Q: What are the target and the starting binder?

A: The target is a Uma2 family endonuclease from Oscillatoriophycideae, possibly a single domain of it: MSPTSDNLAQETNHNKIALNFAANLKFALKGQAYDIYIGDVRLWIPDYSQYTYPDTMVIQGKPIYTGKGKTTVMNPLLIVEVLSKSTRNYDQGEKFLYYRSIPHFQEYILIDQARYHVIQYTKTSEEKWLLTEQTSEAAILELNNIDFTINFSDIYEGINFEENDES

The starting design is an 80-residue minibinder: RAGDYETVRIELDGDDLYVYADDELAASIELDDGTTLDATITVDSVVAWALYFAPNHSREELEAQAQAAVDEFRARRAAQ

This is the structural model for those sequences.
């Protein structure tokens, strides 16, 4: 039995990149006052009345939950998104607009799954964000608000771009 | 924005901190028992959490409530 290769490859590569990043981050932050959330934890953005599901969120200190239960958070420091062709414009446009309304939000990482390409936004003042892009296989991503670095070889471990170039 | 509330109340219940806006639960914070994270519970941090939800509410009013909640939390921890 063989799964539908195009669907599986796209979902698998997105999942692998998200896992590669989150696992390395979790290991590096062990024992520090950060909580790391993946995939299924919902983010509430009150200024726009929007819910999102970031691929990875990092919260410094204690999570702030909205409503009942402990499943929807409000205070990420860092958000990481793995891009697809269908979400690329949304992730860089309206989602980033929503996220900038969150006071705790200081850093946004966008990881392309079709090539070596990471976009990093870092808040430099209340009204200013610095955009940095890296496109080299040998590049190293260094976070600005968390003491963490990661080689692109680790971010893209196990990824075959020829299969990811298909929409 | 539609976040102007007539009342905002900060309440400690067990190991959880709650923010109520016009008597409805708006936000909660799980305070981990006995961890090093106890040092992050300050009047300023509680006010900041409440203002994130209710940014137009009086800071001075929230500070008084936050002080009461922090004092109660620490008194409970010291008694255990």
């Amino acid at each position: 039995m063989s799964p539908t290769s195009d669907n599986l490859a796209q979902e698998t590569n997105h999942n692998k990149i998200a896992l590669n990043f989150a696992a390395n981050l979790k290991f590096a932050l062990k024992g520090q006052a950060y909580d790391i959330y993946i995939g299924d934890v919902r983010l509430w953005i009150p200024d726009y009345s929007q819910y999102t599901y970031p691929d990875t969120m990092v919260i410094q200190g204690k999570p702030i939950y909205t409503g009942k239960g402990k499943t929807t958070v409000m205070n990420p420091l860092l958000i990481v998104e793995v891009l697809s062709k269908s979400t690329r414009n949304y992730d860089q446009g309206e989602k980033f607009l929503y996220y900038r309304s969150i006071p705790h939000f200081q850093e946004y990482i966008l990881i392309d799954q079709a090539r070596y390409h990471v976009i990093q936004y870092t808040k430099t003042s209340e009204e200013k964000w610095l955009l940095t892009e890296q496109t080299s296989e040998a590049a190293i991503l260094e976070l600005n608000n968390i003491d963490f670095t990661i080689n692109f070889s680790d971010i893209y471990e196990g990824i075959n771009f020829e299969e990811n170039d298909e929409s | 924005r539609a976040g102007d509330y007539e009342t905002v109340r900060i309440e400690l219940d067990g190991d959880d901190l709650y923010v109520y806006a016009d008597d409805e639960l708006a936000a909660s914070i799980e305070l981990d028992d006995g961890t090093t994270l106890d040092a992050t519970i300050t009047v300023d941090s509680v006010v900041a959490w409440a203002l994130y939800f209710a940014p137009n509410h009086s800071r001075e009013e929230l500070e008084a409530q936050a002080q009461a909640a922090v004092d109660e939390f620490r008194a409970r921890r010291a008694a255990q």

Q: Where is the site, and how are swaps judged?

A: It is mostly loops, taking in the target's P46 and D47, the stretch from Q60 to K70, M74 and N75, and S101 to H104. Each variant is compared with the working design, the best so far. All structures and outcomes here are computed, with effects judged at the modelled interface rather than measured.

Q: What does Y52I do in the binder's first helix?

A: The predicted effect is negative. An aromatic ring gives way to a branched aliphatic side chain, but neither this variant nor the start docks reliably, so contacts cannot explain the result.

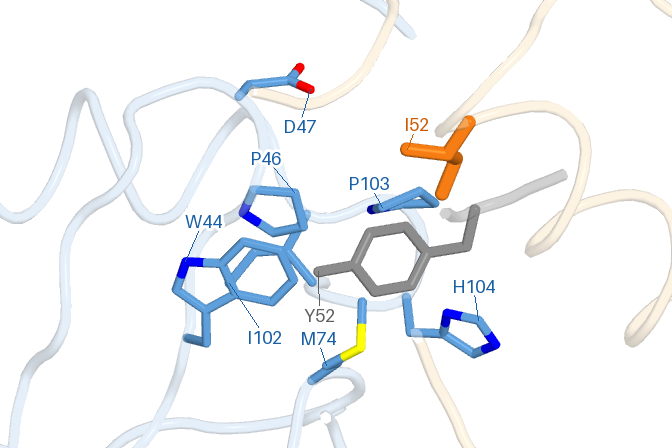
Y52I near target P46, D47 and P103, with the old side chain gray, the new one orange and target residues blue. The close-ups each come from a single predicted structure, whose polar contacts are dashed; the text counts only contacts that most of the models share.

Q: And L31F, in a binder loop?

A: It ranks worse. Phenylalanine is bulkier and more rigid than leucine, and the binder's placement remains uncertain.

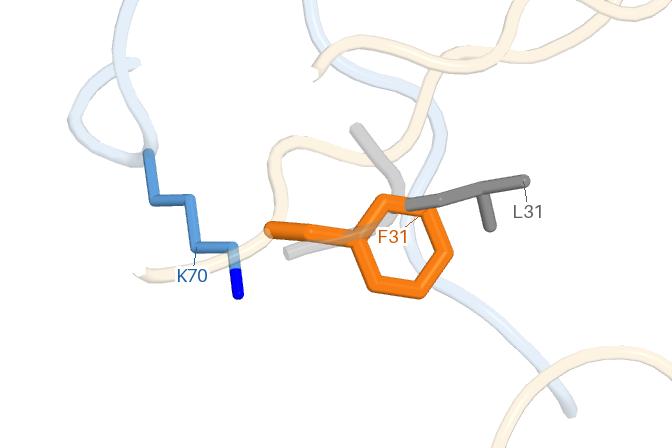
L31F with target K70, the old binder laid onto the new pose.

Q: What about Y52Q?

A: This is a poorer predicted binder. Glutamine can form hydrogen bonds but lacks tyrosine's flat face. Again, no trustworthy pose emerges.

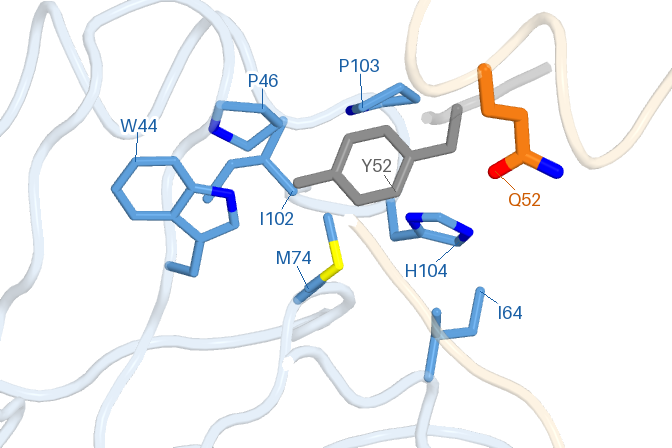
Y52Q with target W44, P46, M74 and P103.

Q: How does Y52R fare?

A: It is predicted to weaken binding. The long, positively charged side chain leaves the docking unresolved, so the cause is unclear.

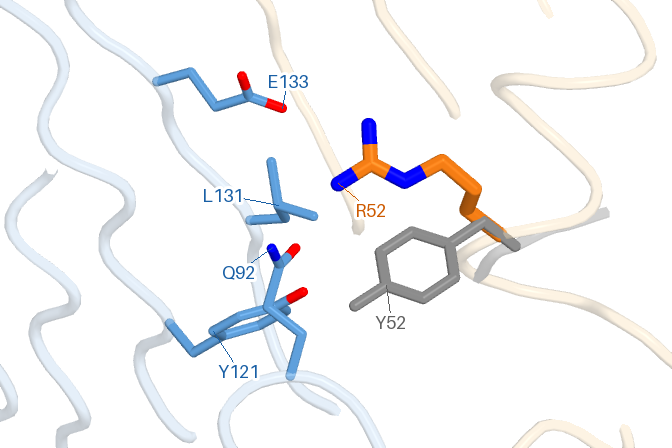
Y52R with target Q92, Y121, L131 and E133, the old binder laid onto the new pose.

Q: What happens with D16E, in the binder's second strand?

A: The variant ranks worse. It keeps the charge and adds a methylene, with no dependable interface to interpret.

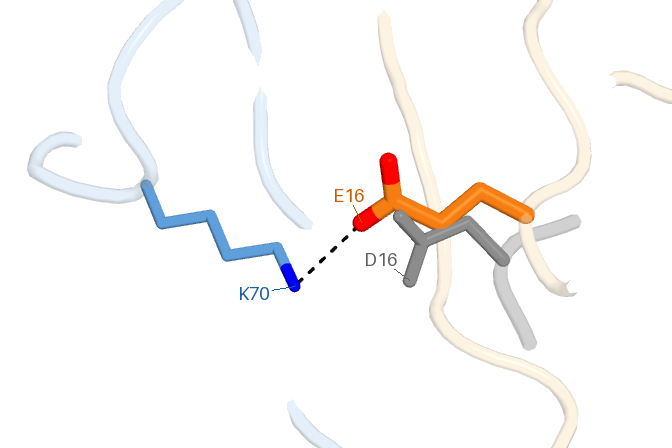
D16E with target K70.

Q: And T42V, in the first helix?

A: It is expected to be a much stronger binder, and becomes the working design. A credible pose appears, with V42 just grazing the target's K62. So light a contact hardly explains the gain. Replacing threonine's hydroxyl with a methyl keeps the shape while removing polarity, which may steady the helix or suit the lysine's hydrocarbon stem.

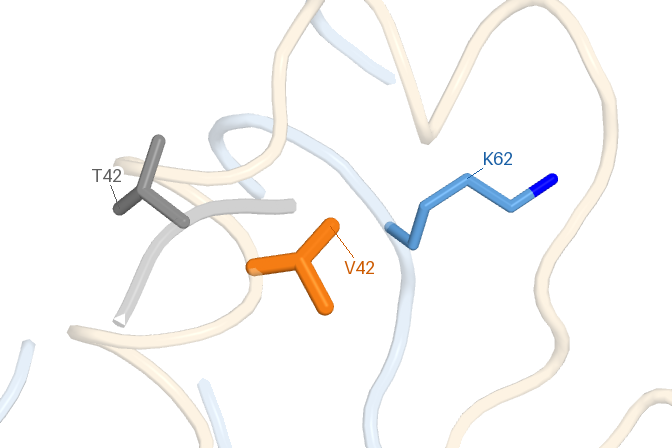
T42V with target K62, the old binder laid onto the new pose.

Q: What does the loop pair T35F/D38E do?

A: Its predicted effect is negative. Position 35 only brushes the target's K62 before and after, and 38 makes no lasting contact either way. Elsewhere, the binder's Y52 gains packing on target P46 and a hydrogen bond to the D47 backbone, while its A48 and F53 lose their packing on H104 and P46, respectively. That shift may be the cost, but neither swap can be singled out.

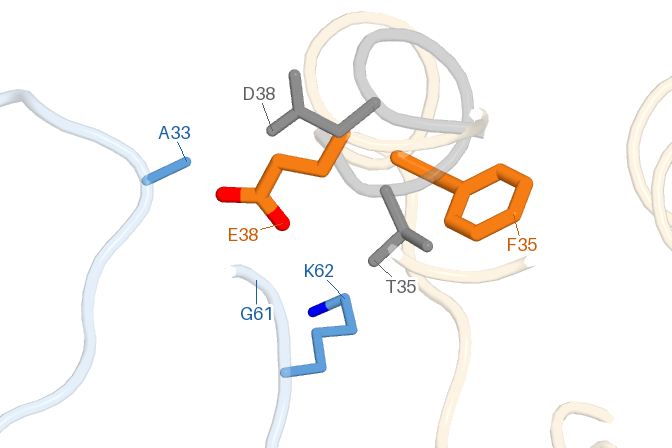
T35F/D38E with target A33, G61 and K62.

Q: How about A26V/T36D, in the third strand and a loop?

A: The pair is predicted to strengthen binding and is carried forward. V26, like the alanine, only skims the target's Y65, T66 and M74. D36 forms a backbone hydrogen bond to target K62, where threonine had no stable contact. The binder's D33 takes over from D32 in a salt bridge to that lysine, and T35 adds backbone and side-chain hydrogen bonds. An acidic, oxygen-rich loop suits a positive charge, though the credit belongs to both swaps together.

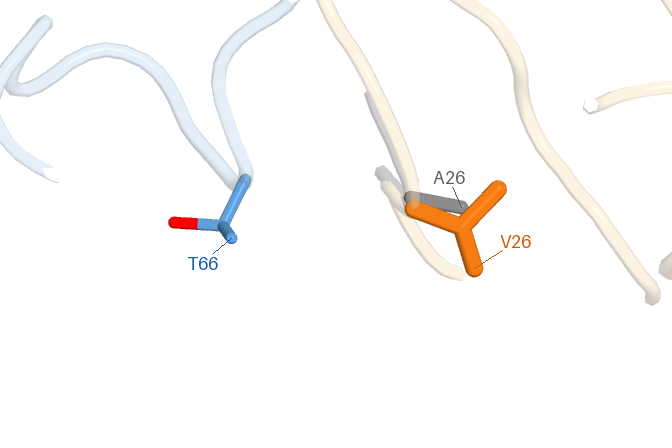
A26V within the A26V/T36D variant, with target T66.

Q: What comes of I41R/V46S, both in the first helix?

A: It ranks far worse. I41 rests against the target's Q60, which arginine scarcely reaches, and serine loses V46's faint contact with target I64. The binder's D33 and T35 release K62, while D32 and the E30 backbone engage it, and W49 gains packing on target N75. Losing hydrophobic side chains may unsettle the helix, but their separate effects are unknown.

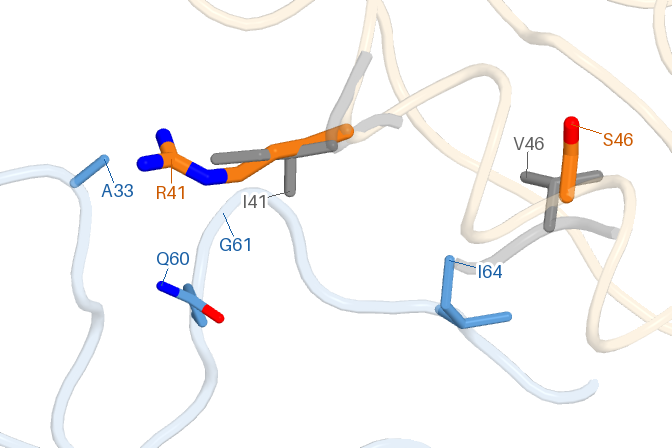
I41R/V46S with target Q60, G61 and I64.

Q: And S28L/S45R, in the third strand and first helix?

A: This is a much poorer predicted binder. L28 keeps the backbone pairing with target Y65 and packs against Y65 and K70, but cannot make serine's hydrogen bond to the G67 backbone. R45 bonds to the target's Q60 backbone, and the backbone link from 45 to H104 disappears. The binder's T35 and D36 also let go of K62. Despite some new contacts elsewhere, small polar residues seem to fit better, at one position or both.

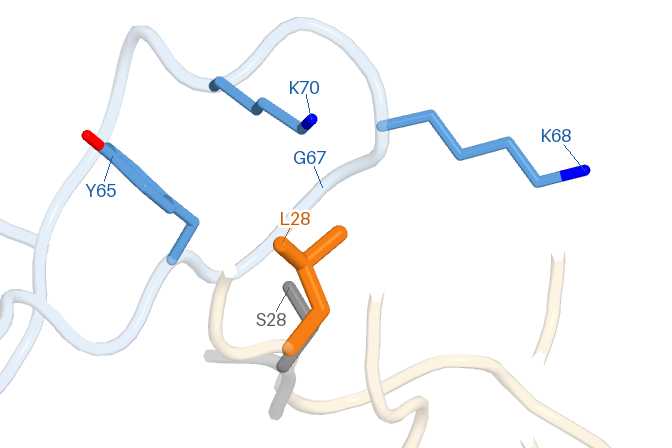
S28L within the S28L/S45R variant, with target Y65, G67, K68 and K70.

Q: What does V46E do alone?

A: The predicted effect is strongly negative. Valine's light touch on target I64 vanishes, and D32 again replaces D33 and T35 at K62. The binder's S45 and Y52 gain packing on I64 and P46 without rescuing it. A charge is probably ill suited to this hydrophobic neighborhood, and valine may also support the binder's own fold.

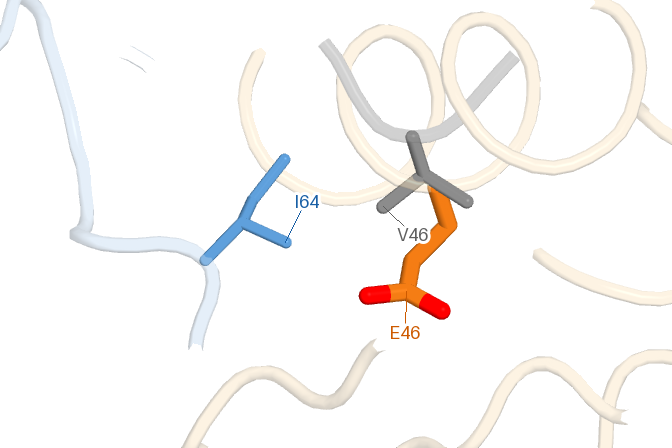
V46E with target I64.

Q: What about L37A, in the loop?

A: It ranks about the same, so the working design stands. Leucine's packing on target K62 is lost, and here too D32 replaces D33 and T35. That rearrangement alone therefore seems unlikely to explain the large predicted losses in other variants.

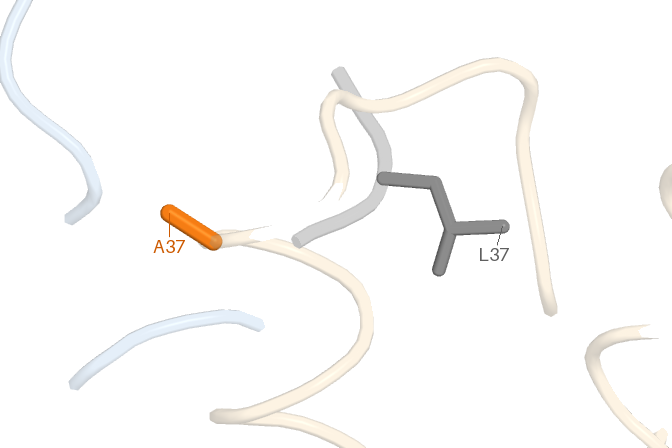
L37A, the old binder laid onto the new pose, with no target residue close enough to draw.

Q: How does Y52H fare?

A: It is a better predicted binder and becomes the working design. Histidine keeps tyrosine's hydrogen bond and packing with target D47 and adds packing on P103, while the binder's L37 slips off K62. A compact polar ring plausibly fits well between an acid and a proline. The earlier swaps at 52 removed the ring, but their undocked background makes comparison tentative.

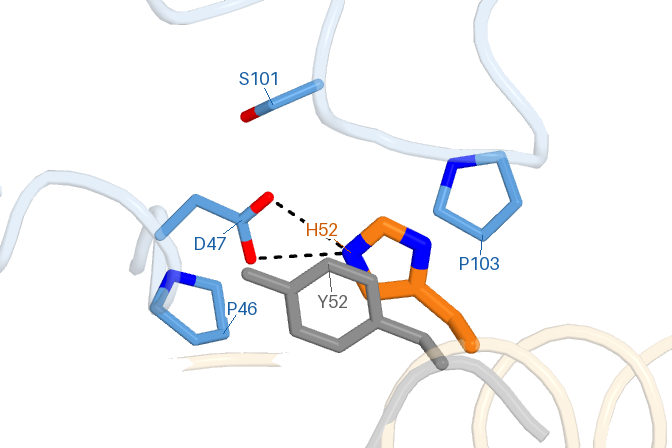
Y52H with target P46, D47, S101 and P103.

Q: And E30V, in the third strand?

A: Predicted binding is essentially unchanged, and the swap is not kept. Valine gives up the salt bridge to target K70, still packs against it, and also reaches Y65. The binder's L37 returns to K62. Extra packing may offset the lost charge pair.

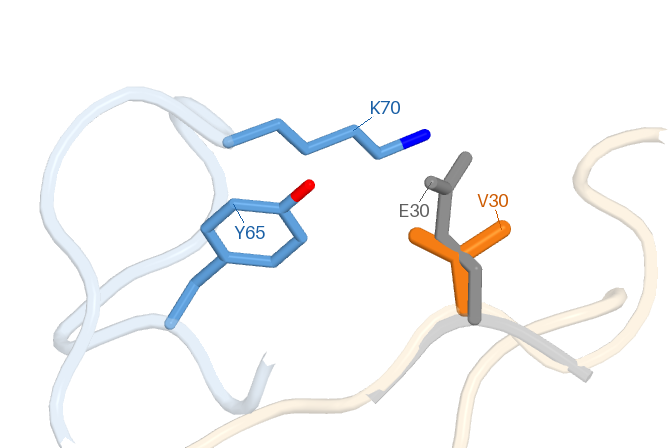
E30V with target Y65 and K70.

Q: What does L25I/V46A do?

A: It is expected to be a weaker binder. In the third strand, I25 lies against the target's G67 and K68 just as leucine does, and A46 still grazes I64. The binder's D32 and D38 replace D33 and T35 at K62, and its A2 backbone bonds to target D47. The swapped residues' contacts do not explain the decline. Every variant replacing V46 ranks worse, hinting that valine matters, though I25 may contribute here.

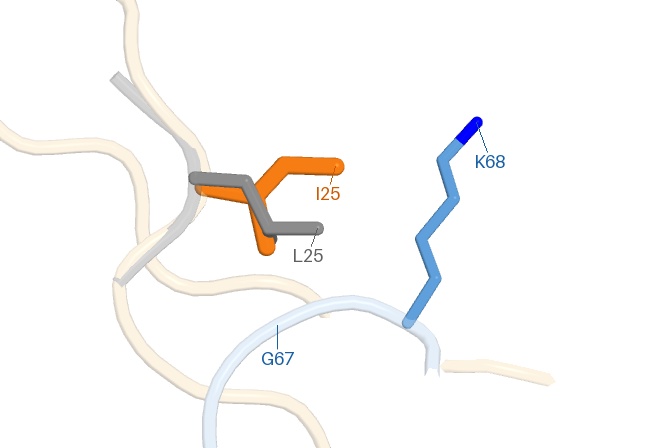
L25I within the L25I/V46A variant, with target G67 and K68.

Q: Which design is best overall?

A: The one carrying A26V/T36D/T42V/Y52H, which ranks far better than the start and has a confidently predicted interface: RAGDYETVRIELDGDDLYVYADDELVASIELDDGTDLDATIVVDSVVAWALHFAPNHSREELEAQAQAAVDEFRARRAAQ

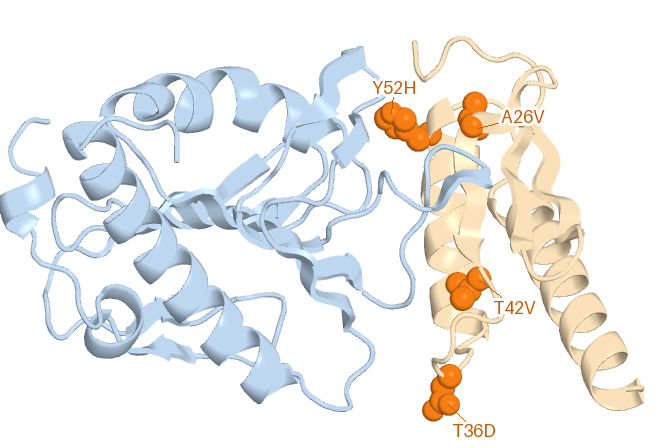
The whole final complex, with the target pale blue, the binder pale orange and side chains that differ from the start as orange spheres.

Q: What does this target want from a binder?

A: The predictions favor a helix presenting rings to the target's hydrophobic patch. The binder's W49 packs against P46, I64, M74 and I102 to H104, and hydrogen-bonds to the M74 backbone. F53 covers P46 and M74, and A48 meets P103 and H104, although none of these three binder positions is varied. Histidine is preferred at 52, beside target D47 and P103.

Around target K62, the models favor nonpolar V42 and I29 for packing, with an acidic, hydrogen-bonding loop of D33, T35 and D36. The binder's third strand pairs with target Y65 through S28, while L25 and Y18 rest on K68. Small, polar S45 bonds to target N75 and H104.

Positions 30 and 37 appear tolerant. The predictions argue against a charge at 46 and, less certainly because the swaps come in pairs, against shrinking V46, placing arginine at 41, or enlarging S28, T35 and S45.